The binder covers a largely helical surface of the protein with UniProt accession Q553D3, where a patch of isoleucine, leucine and phenylalanine side chains is bordered by polar and charged residues. All structures here are computational predictions, and each outcome is calculated from the modelled interface rather than measured.

The target sequence is: NRFKSVNELYSTELSYLNSLLILRDFYFIPMEVEARVTKLFKSEEINKVFSNLKSILQISTEITHLLEERLSVSPVKIGDIFVKFAPIFKIYVEYVNNFDKVAPQLKAMTENPQSKKFFSEQRNKSRVATDINSLLIMPVQRCPRYELLLREILKHTQEDHVEFKNIKSAYESIKDINKYINDR

The starting design, a 95-residue minibinder, is: GSRVKILVIVMGDSPEKLREFAERVIEEARKLAEKLGGKIRVVVTEDGNRLLIVITVEGLTPEEAKEIAERLKELAEELAKKLGLEVYIIVEIEK

Structure prediction before any mutation:
């Protein structure tokens, strides 16, 4: 039903945000500290791994907060959020285009035993079984998943529902953005 | 009271122009919030050739929230054009 599909959009956005926070708090920030203090990493290596993660994280933070506010009010209206954010998702092009370079960069870095130990220790500290590669692919997958989630919401939204026009517009806007990202 | 949230994403090749953009938009936001008695919070994220600026002003009437939103959007668009920067602006007003 519509309620379940909207809640799935929110719950997966929250899970996505939590994964981005793990990347920031247990990898990106600690790696920047090591780059300054121990010189274990170079700044260019860190930038190759994470690309524009900070922008993506901020965008997900804002989407999560808006969804939480909208889910607390009846009727639930979320389509306008994605219409507004769709042009901003163009920043995902940079992340997606860089992603082919991430695994080779991580492999090169972990040839150093001290770097390998660092990644193992941070994974243990995060208490998440998922390795960094599995976290880093999530932004690549997120915009396609928005399209599928919005399509499901639209499927369960009657044409006379107050949100029909906005959900349809959101779906079409995200579909266009996914084409834009794929063509680049 | 009403709350305004404004997300501004500004991009360009000049760190100096990005900084000038952010400083002027934030300064105007603080000035308007003070004039209208609103409580302001600003978060800035720097990421390569992008700045993401989240401005939240609370404690406003609906008319005041609309005024701040319109003035900040107009300033951000005019300043981005003047400085040769690309900008995206999202405005959310909530009671």
């Amino acid at each position: 039903n519509r309620f379940k599909s909207v809640n799935e959009l929110y719950s997966t956005e929250l899970s996505y945000l939590n994964s981005l926070l793990i990347l920031r708090d247990f990898y990106f920030i600690p790696m920047e500290v090591e780059a300054r203090v121990t010189k274990l990493f170079k700044s260019e290596e860190i930038n190759k791994v994470f690309s524009n993660l900070k922008s993506i994280l901020q965008i997900s933070t804002e989407i999560t907060h808006l969804l939480e506010e909208r889910l607390s009010v009846s009727p639930v209206k979320i389509g306008d959020i994605f219409v507004k954010f769709a042009p901003i998702f163009k920043i995902y092009v940079e992340y997606v285009n860089n992603f082919d370079k991430v695994a080779p960069q991580l492999k090169a870095m972990t040839e150093n035993p001290q770097s390998k130990k660092f990644f193992s220790e941070q994974r243990n500290k995060s208490r998440v079984a998922t390795d960094i590669n599995s976290l880093l692919i999530m932004p690549v997958q997120r915009c396609p998943r928005y399209e599928l989630l919005l399509r499901e919401i639209l499927k369960h939204t009657q044409e006379d529902h107050v949100e029909f026009k906005n959900i349809k517009s959101a779906y079409e806007s995200i579909k266009d953005i996914n084409k834009y990202i794929n063509d680049r | 009271g009403s709350r305004v949230k404004i997300l501004v994403i500004v991009m360009g090749d000049s760190p100096e122009k990005l900084r000038e953009f952010a400083e002027r938009v934030i300064e105007e936001a603080r000035k308007l919030a003070e004039k209208l008695g609103g409580k302001i919070r600003v978060v800035v994220t720097e990421d390569g050739n992008r700045l993401l600026i989240v401005i939240t002003v609370e404690g406003l009437t609906p008319e005041e929230a609309k005024e701040i939103a319109e003035r900040l959007k107009e300033l951000a668009e005019e300043l981005a054009k003047k400085l040769g920067l690309e900008v995206y602006i999202i405005v959310e007003i909530e009671k």

The binder presents four strands to this surface. Its Leu7, Ile9 and Ile90 cover the hydrophobic patch around target Phe85 and Ile88. At the border, binder Arg3, Lys5 and Glu92 form salt bridges with target Glu69, Glu62 and Arg70, respectively. Each trial edits the current lead, the best binder so far, and is compared with it.

The first trial, Arg41Thr + Leu72Phe, leaves computed binding about the same. Neither position, on strand 2 and helix 2 respectively, holds a steady contact with the target before or after. The starting design remains the current lead.

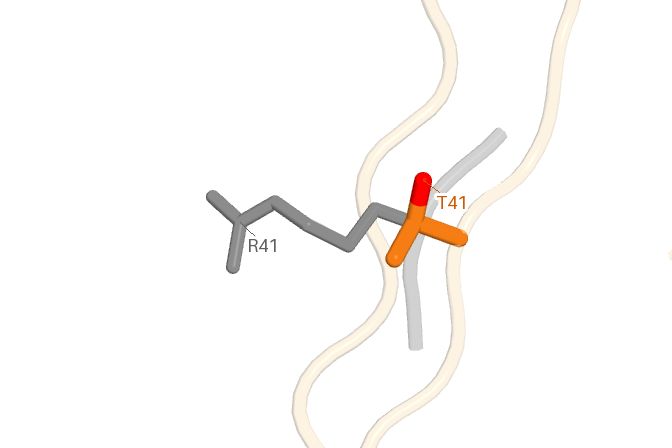
Arg41Thr has no target residue near enough to draw; close-ups show old side chains in gray, new ones in orange and target residues in blue. The close-ups each come from a single predicted structure, whose polar contacts are dashed; some don't hold up in repeat predictions, and the text doesn't count them.

Lys5Met + Arg41Thr gives a poorer predicted binder. On strand 1, methionine gives up the salt bridge to target Glu62 and only grazes that residue and Leu66. Binder Arg3 also loses its bridge, and the result suggests that this acidic border favors positive charge.

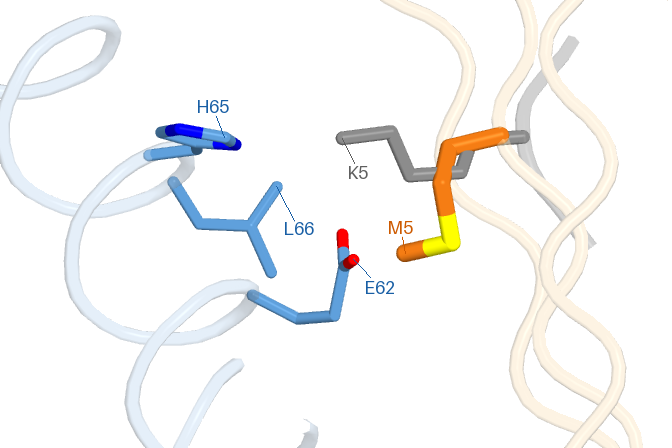
Lys5Met is shown with target Glu62, His65 and Leu66.

With Arg41Thr + Thr56Val, the modelled interface deteriorates. Position 56, on strand 3, has no steady target contact in either form, yet binder Arg3, Leu7 and Ile9 disengage from target Glu69, Phe85 and Ile88. The effect is presumably indirect.

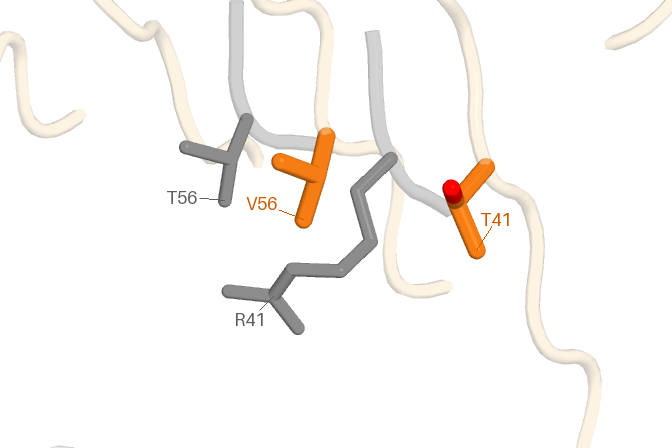
Arg41Thr + Thr56Val is shown, with no target residue in drawing range.

Arg41Thr + Thr56Tyr also ranks worse. The larger tyrosine finds no lasting partner on the target, and the same contacts disappear elsewhere. Direct contacts explain neither result, and the binder keeps Thr56.

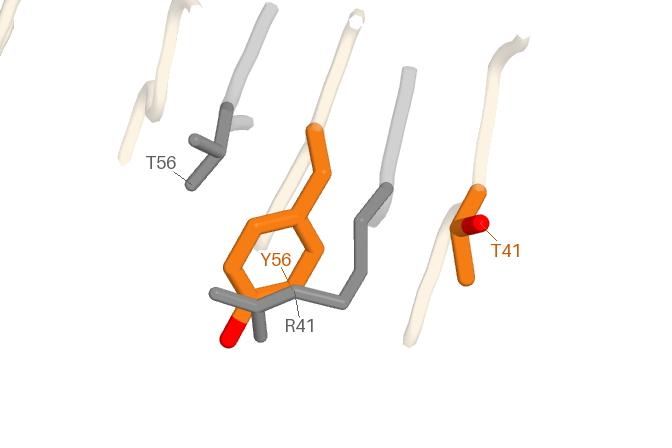
Arg41Thr + Thr56Tyr is shown, with no target residue nearby.

Computed binding goes up slightly with Arg41Thr + Ile90Met. On strand 4, methionine lies against target Lys84, Phe85 and Ile88, as isoleucine does. Binder Ile9 gains target Ile91 while binder Arg50 loses it, and binder Tyr88 exchanges target Ile88 for Lys90. The flexible methionine may let its neighbors settle differently, although its effect is not isolated. Both edits enter the current lead.

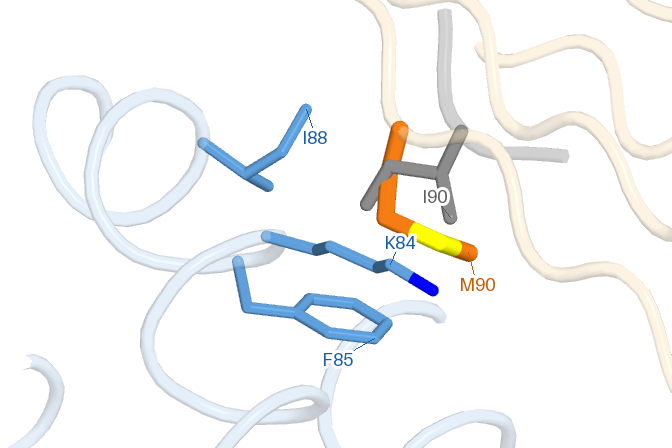
Ile90Met is shown with target Lys84, Phe85 and Ile88.

Met90Ile + Glu92Gln is expected to reduce affinity. Position 90 keeps its partners, while Gln92, further along binder strand 4, still touches target Leu66 but lacks the charge for a salt bridge with target Arg70. That loss is a plausible cause, though the reversal at 90 may contribute.

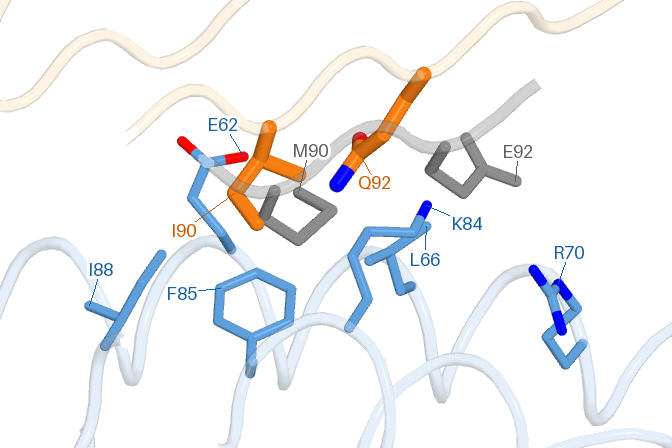
Met90Ile + Glu92Gln is shown with target Leu66, Arg70, Lys84, Phe85 and Ile88.

Leu7Tyr + Met90Ile ranks far worse. The binder can no longer be placed reliably, so its new contacts are unknown. In the current lead, Leu7 on strand 1 rests against target Phe85 and Ile88, a nonpolar setting that may accommodate the tyrosine hydroxyl poorly.

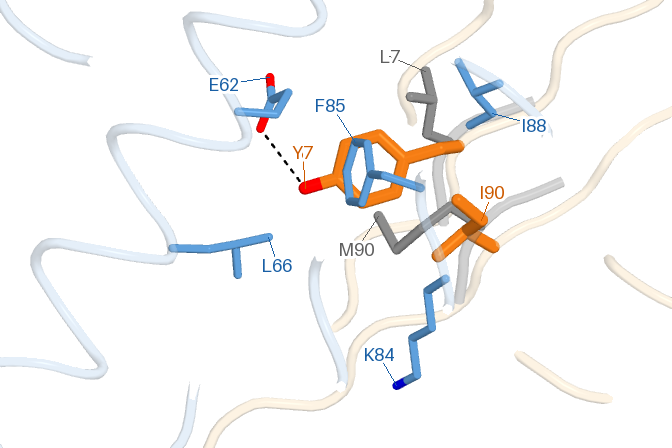
Leu7Tyr + Met90Ile is shown with target Glu62, Leu66, Lys84, Phe85 and Ile88.

After Thr45Glu + Met90Ile, computed binding goes down. Thr45, on binder strand 2, only brushes target Lys54 and Gln58, whereas glutamate forms a salt bridge with that lysine. However, binder Arg3, Leu7 and Ile9 lose target Glu69, Phe85 and Ile88. A new ion pair apparently does not offset these losses, and the current lead retains Met90.

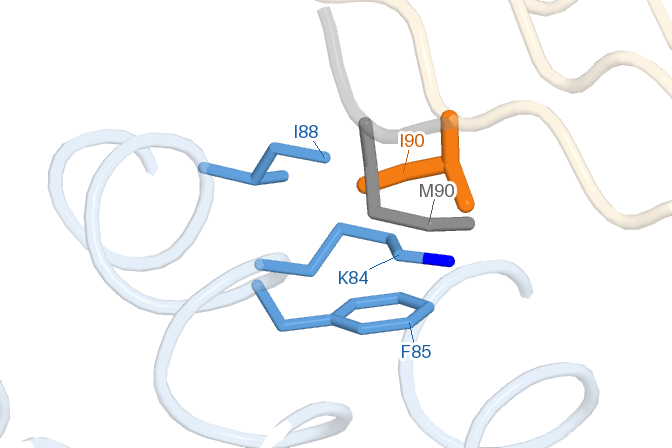
Met90Ile is shown with target Lys84, Phe85 and Ile88.

Ile9Met + Met11Glu + Leu52Phe + Met90Ile yields a better predicted binder. On strand 1, Met9 preserves the contacts with target Ile88 and Ile91, and Glu11 pairs with target Lys90, where methionine has no steady partner. On strand 3, Phe52 adds target Ile59 to leucine's contacts with Ser55 and Gln58, while binder position 90 keeps its neighbors. Both the complementary charge and the fuller packing could help, and all four edits are carried forward.

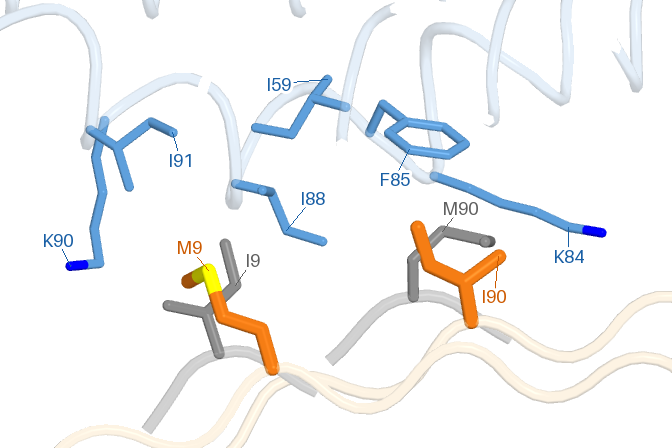
Ile9Met + Met90Ile is shown with target Ile59, Phe85, Ile88, Lys90 and Ile91.

Phe52Leu alone leaves the ranking essentially unchanged. Leucine still reaches target Ser55 and Ile59, though not Gln58. The aromatic ring therefore seems dispensable, which points to the other edits as the source of the preceding gain. The current lead keeps Phe52.

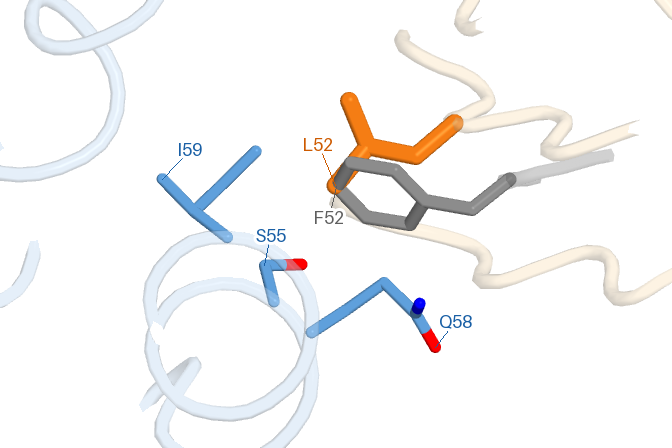
Phe52Leu is shown with target Ser55, Gln58 and Ile59.

With Thr45Leu + Glu92His, the modelled interface deteriorates sharply, and no dependable arrangement of the complex emerges. Leucine cannot supply threonine's hydrogen bond to target Gln58, nor histidine the negative charge that pairs with target Arg70. Either loss could be responsible.

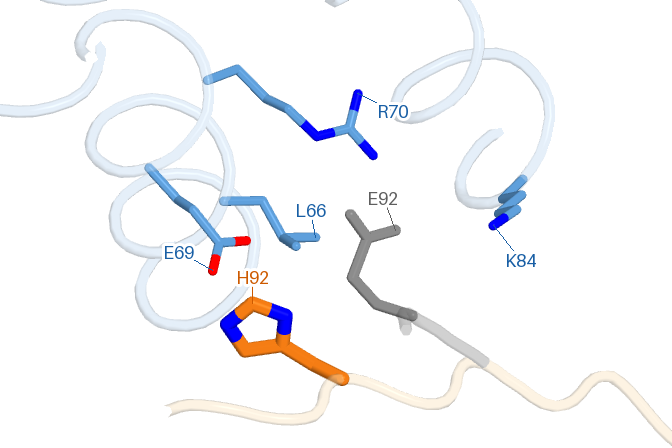
Glu92His is shown with target Leu66, Glu69, Arg70 and Lys84.

Leu7Phe + Thr41Arg is expected to enhance affinity slightly. Phenylalanine keeps leucine's contacts with target Glu62 and Phe85 and also reaches Ile88 in this model. Binder Arg41 still has no steady partner, and binder Val91 loses its backbone hydrogen bond to target Lys84. The ring probably fills the hydrophobic patch more fully. The contrast with tyrosine fits a penalty for the hydroxyl, although those designs also differ elsewhere. Both edits are retained.

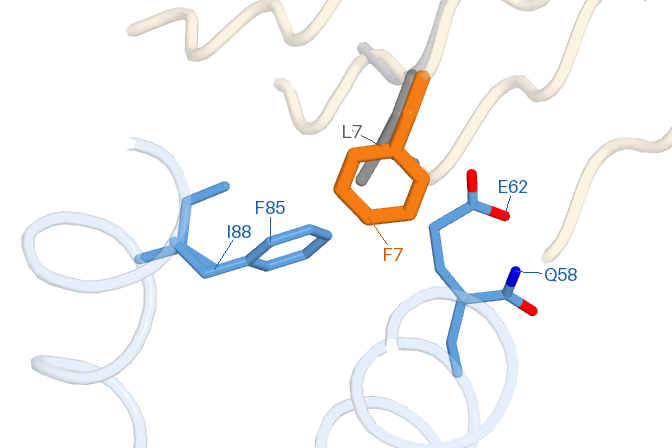
Leu7Phe is shown with target Gln58, Glu62, Phe85 and Ile88.

Ile6Leu makes no appreciable difference to computed binding. Side chains alternate between the faces of a strand, so position 6 probably points away from the target, and neither residue makes steady contact. The binder keeps Ile6.

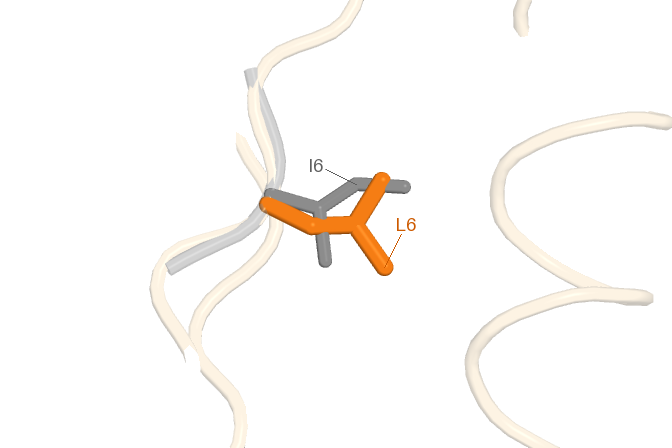
Ile6Leu is shown, with no target residue close enough to include.

With Lys5Arg, the modelled interface improves. Arginine preserves the salt bridge to target Glu62 and lies against both that residue and His65, while binder Glu94 gains a hydrogen bond to the same histidine. The broad guanidinium group likely adds packing without sacrificing charge. This single edit joins the current lead.

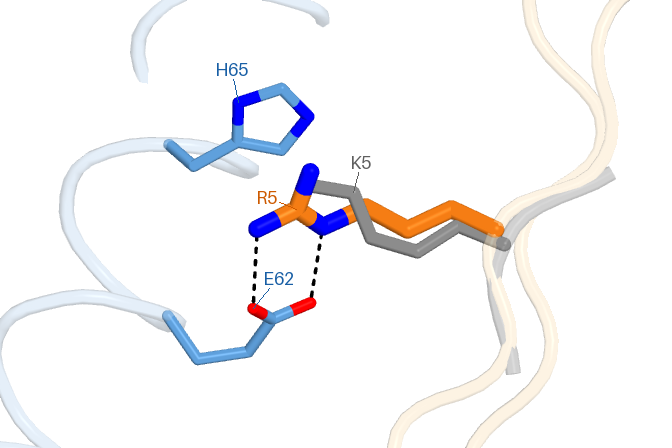
Lys5Arg is shown with target Glu62 and His65.

Arg5Thr + Glu92Trp produces a poorer predicted binder. The short threonine scarcely reaches target Glu62. Tryptophan spreads across target Leu66, Asp80, Ile81, Lys84 and Phe85 but forfeits the bridge to Arg70, and binder Glu11 also separates from target Lys90. The added packing apparently fails to compensate for the lost charge pairs.

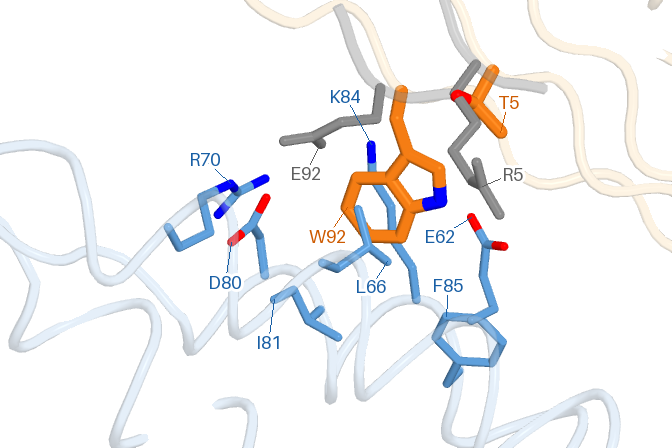
Arg5Thr + Glu92Trp is shown with target Glu62, Leu66, Arg70, Asp80, Ile81, Lys84 and Phe85.

Glu11Tyr + Glu92Val + Glu94Tyr sends computed binding down steeply, leaving the binder's placement uncertain. In the current lead, Glu11 and Glu92 pair with target Lys90 and Arg70, and Glu94 on strand 4 hydrogen bonds to target His65. Removing these glutamates may cost more than is gained by relieving the repulsion between binder Glu94 and target Glu69, but the individual effects cannot be separated.

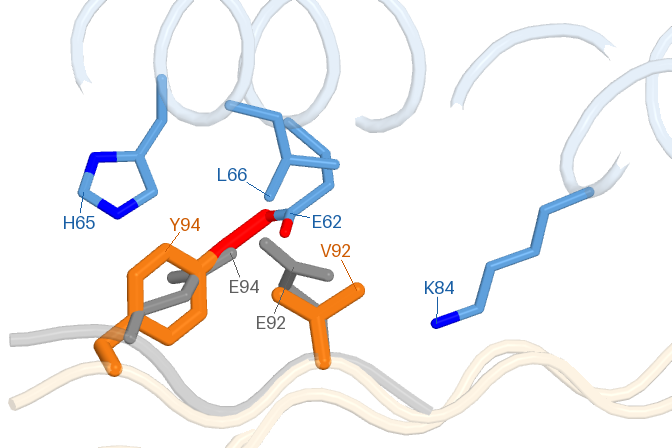
Glu92Val + Glu94Tyr is shown with target Glu62, His65, Leu66 and Lys84, with the old binder superimposed on the new pose.

The best design overall is the one produced by Lys5Arg. It differs from the start by Lys5Arg + Leu7Phe + Ile9Met + Met11Glu + Leu52Phe, positions 41 and 90 having returned to their original residues. It ranks far better than the starting design, and its interface is predicted with confidence.

Its sequence is: GSRVRIFVMVEGDSPEKLREFAERVIEEARKLAEKLGGKIRVVVTEDGNRLFIVITVEGLTPEEAKEIAERLKELAEELAKKLGLEVYIIVEIEK

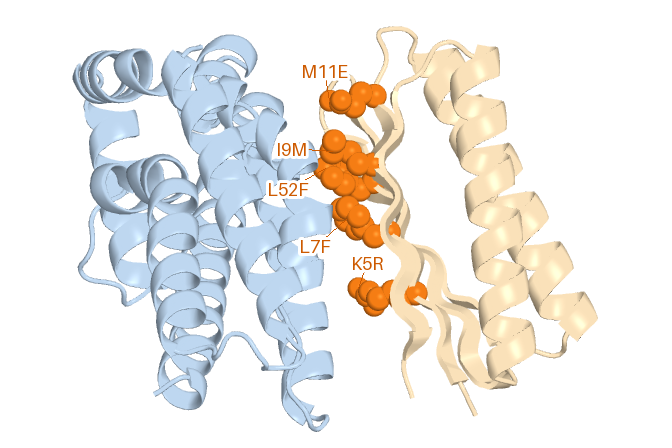
The final complex shows the target in pale blue and the binder in pale orange, with side chains that differ from the start as orange spheres.

The predictions favor a binder with a nonpolar center and a border of complementary charges. Binder Phe7, Met9, Tyr88 and Ile90 cover the patch around target Phe85, Ile88 and Ile91, with methionine also acceptable at 90. Either leucine or phenylalanine serves at binder position 52, beside target Ile59, and the polar binder residues Thr45, Asp47 and Arg50 supply hydrogen bonds around target Ser55 and Gln58. The border is best served by arginines at binder positions 3 and 5, facing target Glu69 and Glu62, and glutamates at 11 and 92, facing target Lys90 and Arg70.

The predictions disfavor designs that remove the charge at binder position 5 or 92, place tyrosine at 7, or replace Thr45 or Thr56 with the residues tried, although each of these cautions rests on combined edits. In these models, a new contact is most useful when the existing salt bridges and hydrophobic packing survive alongside it.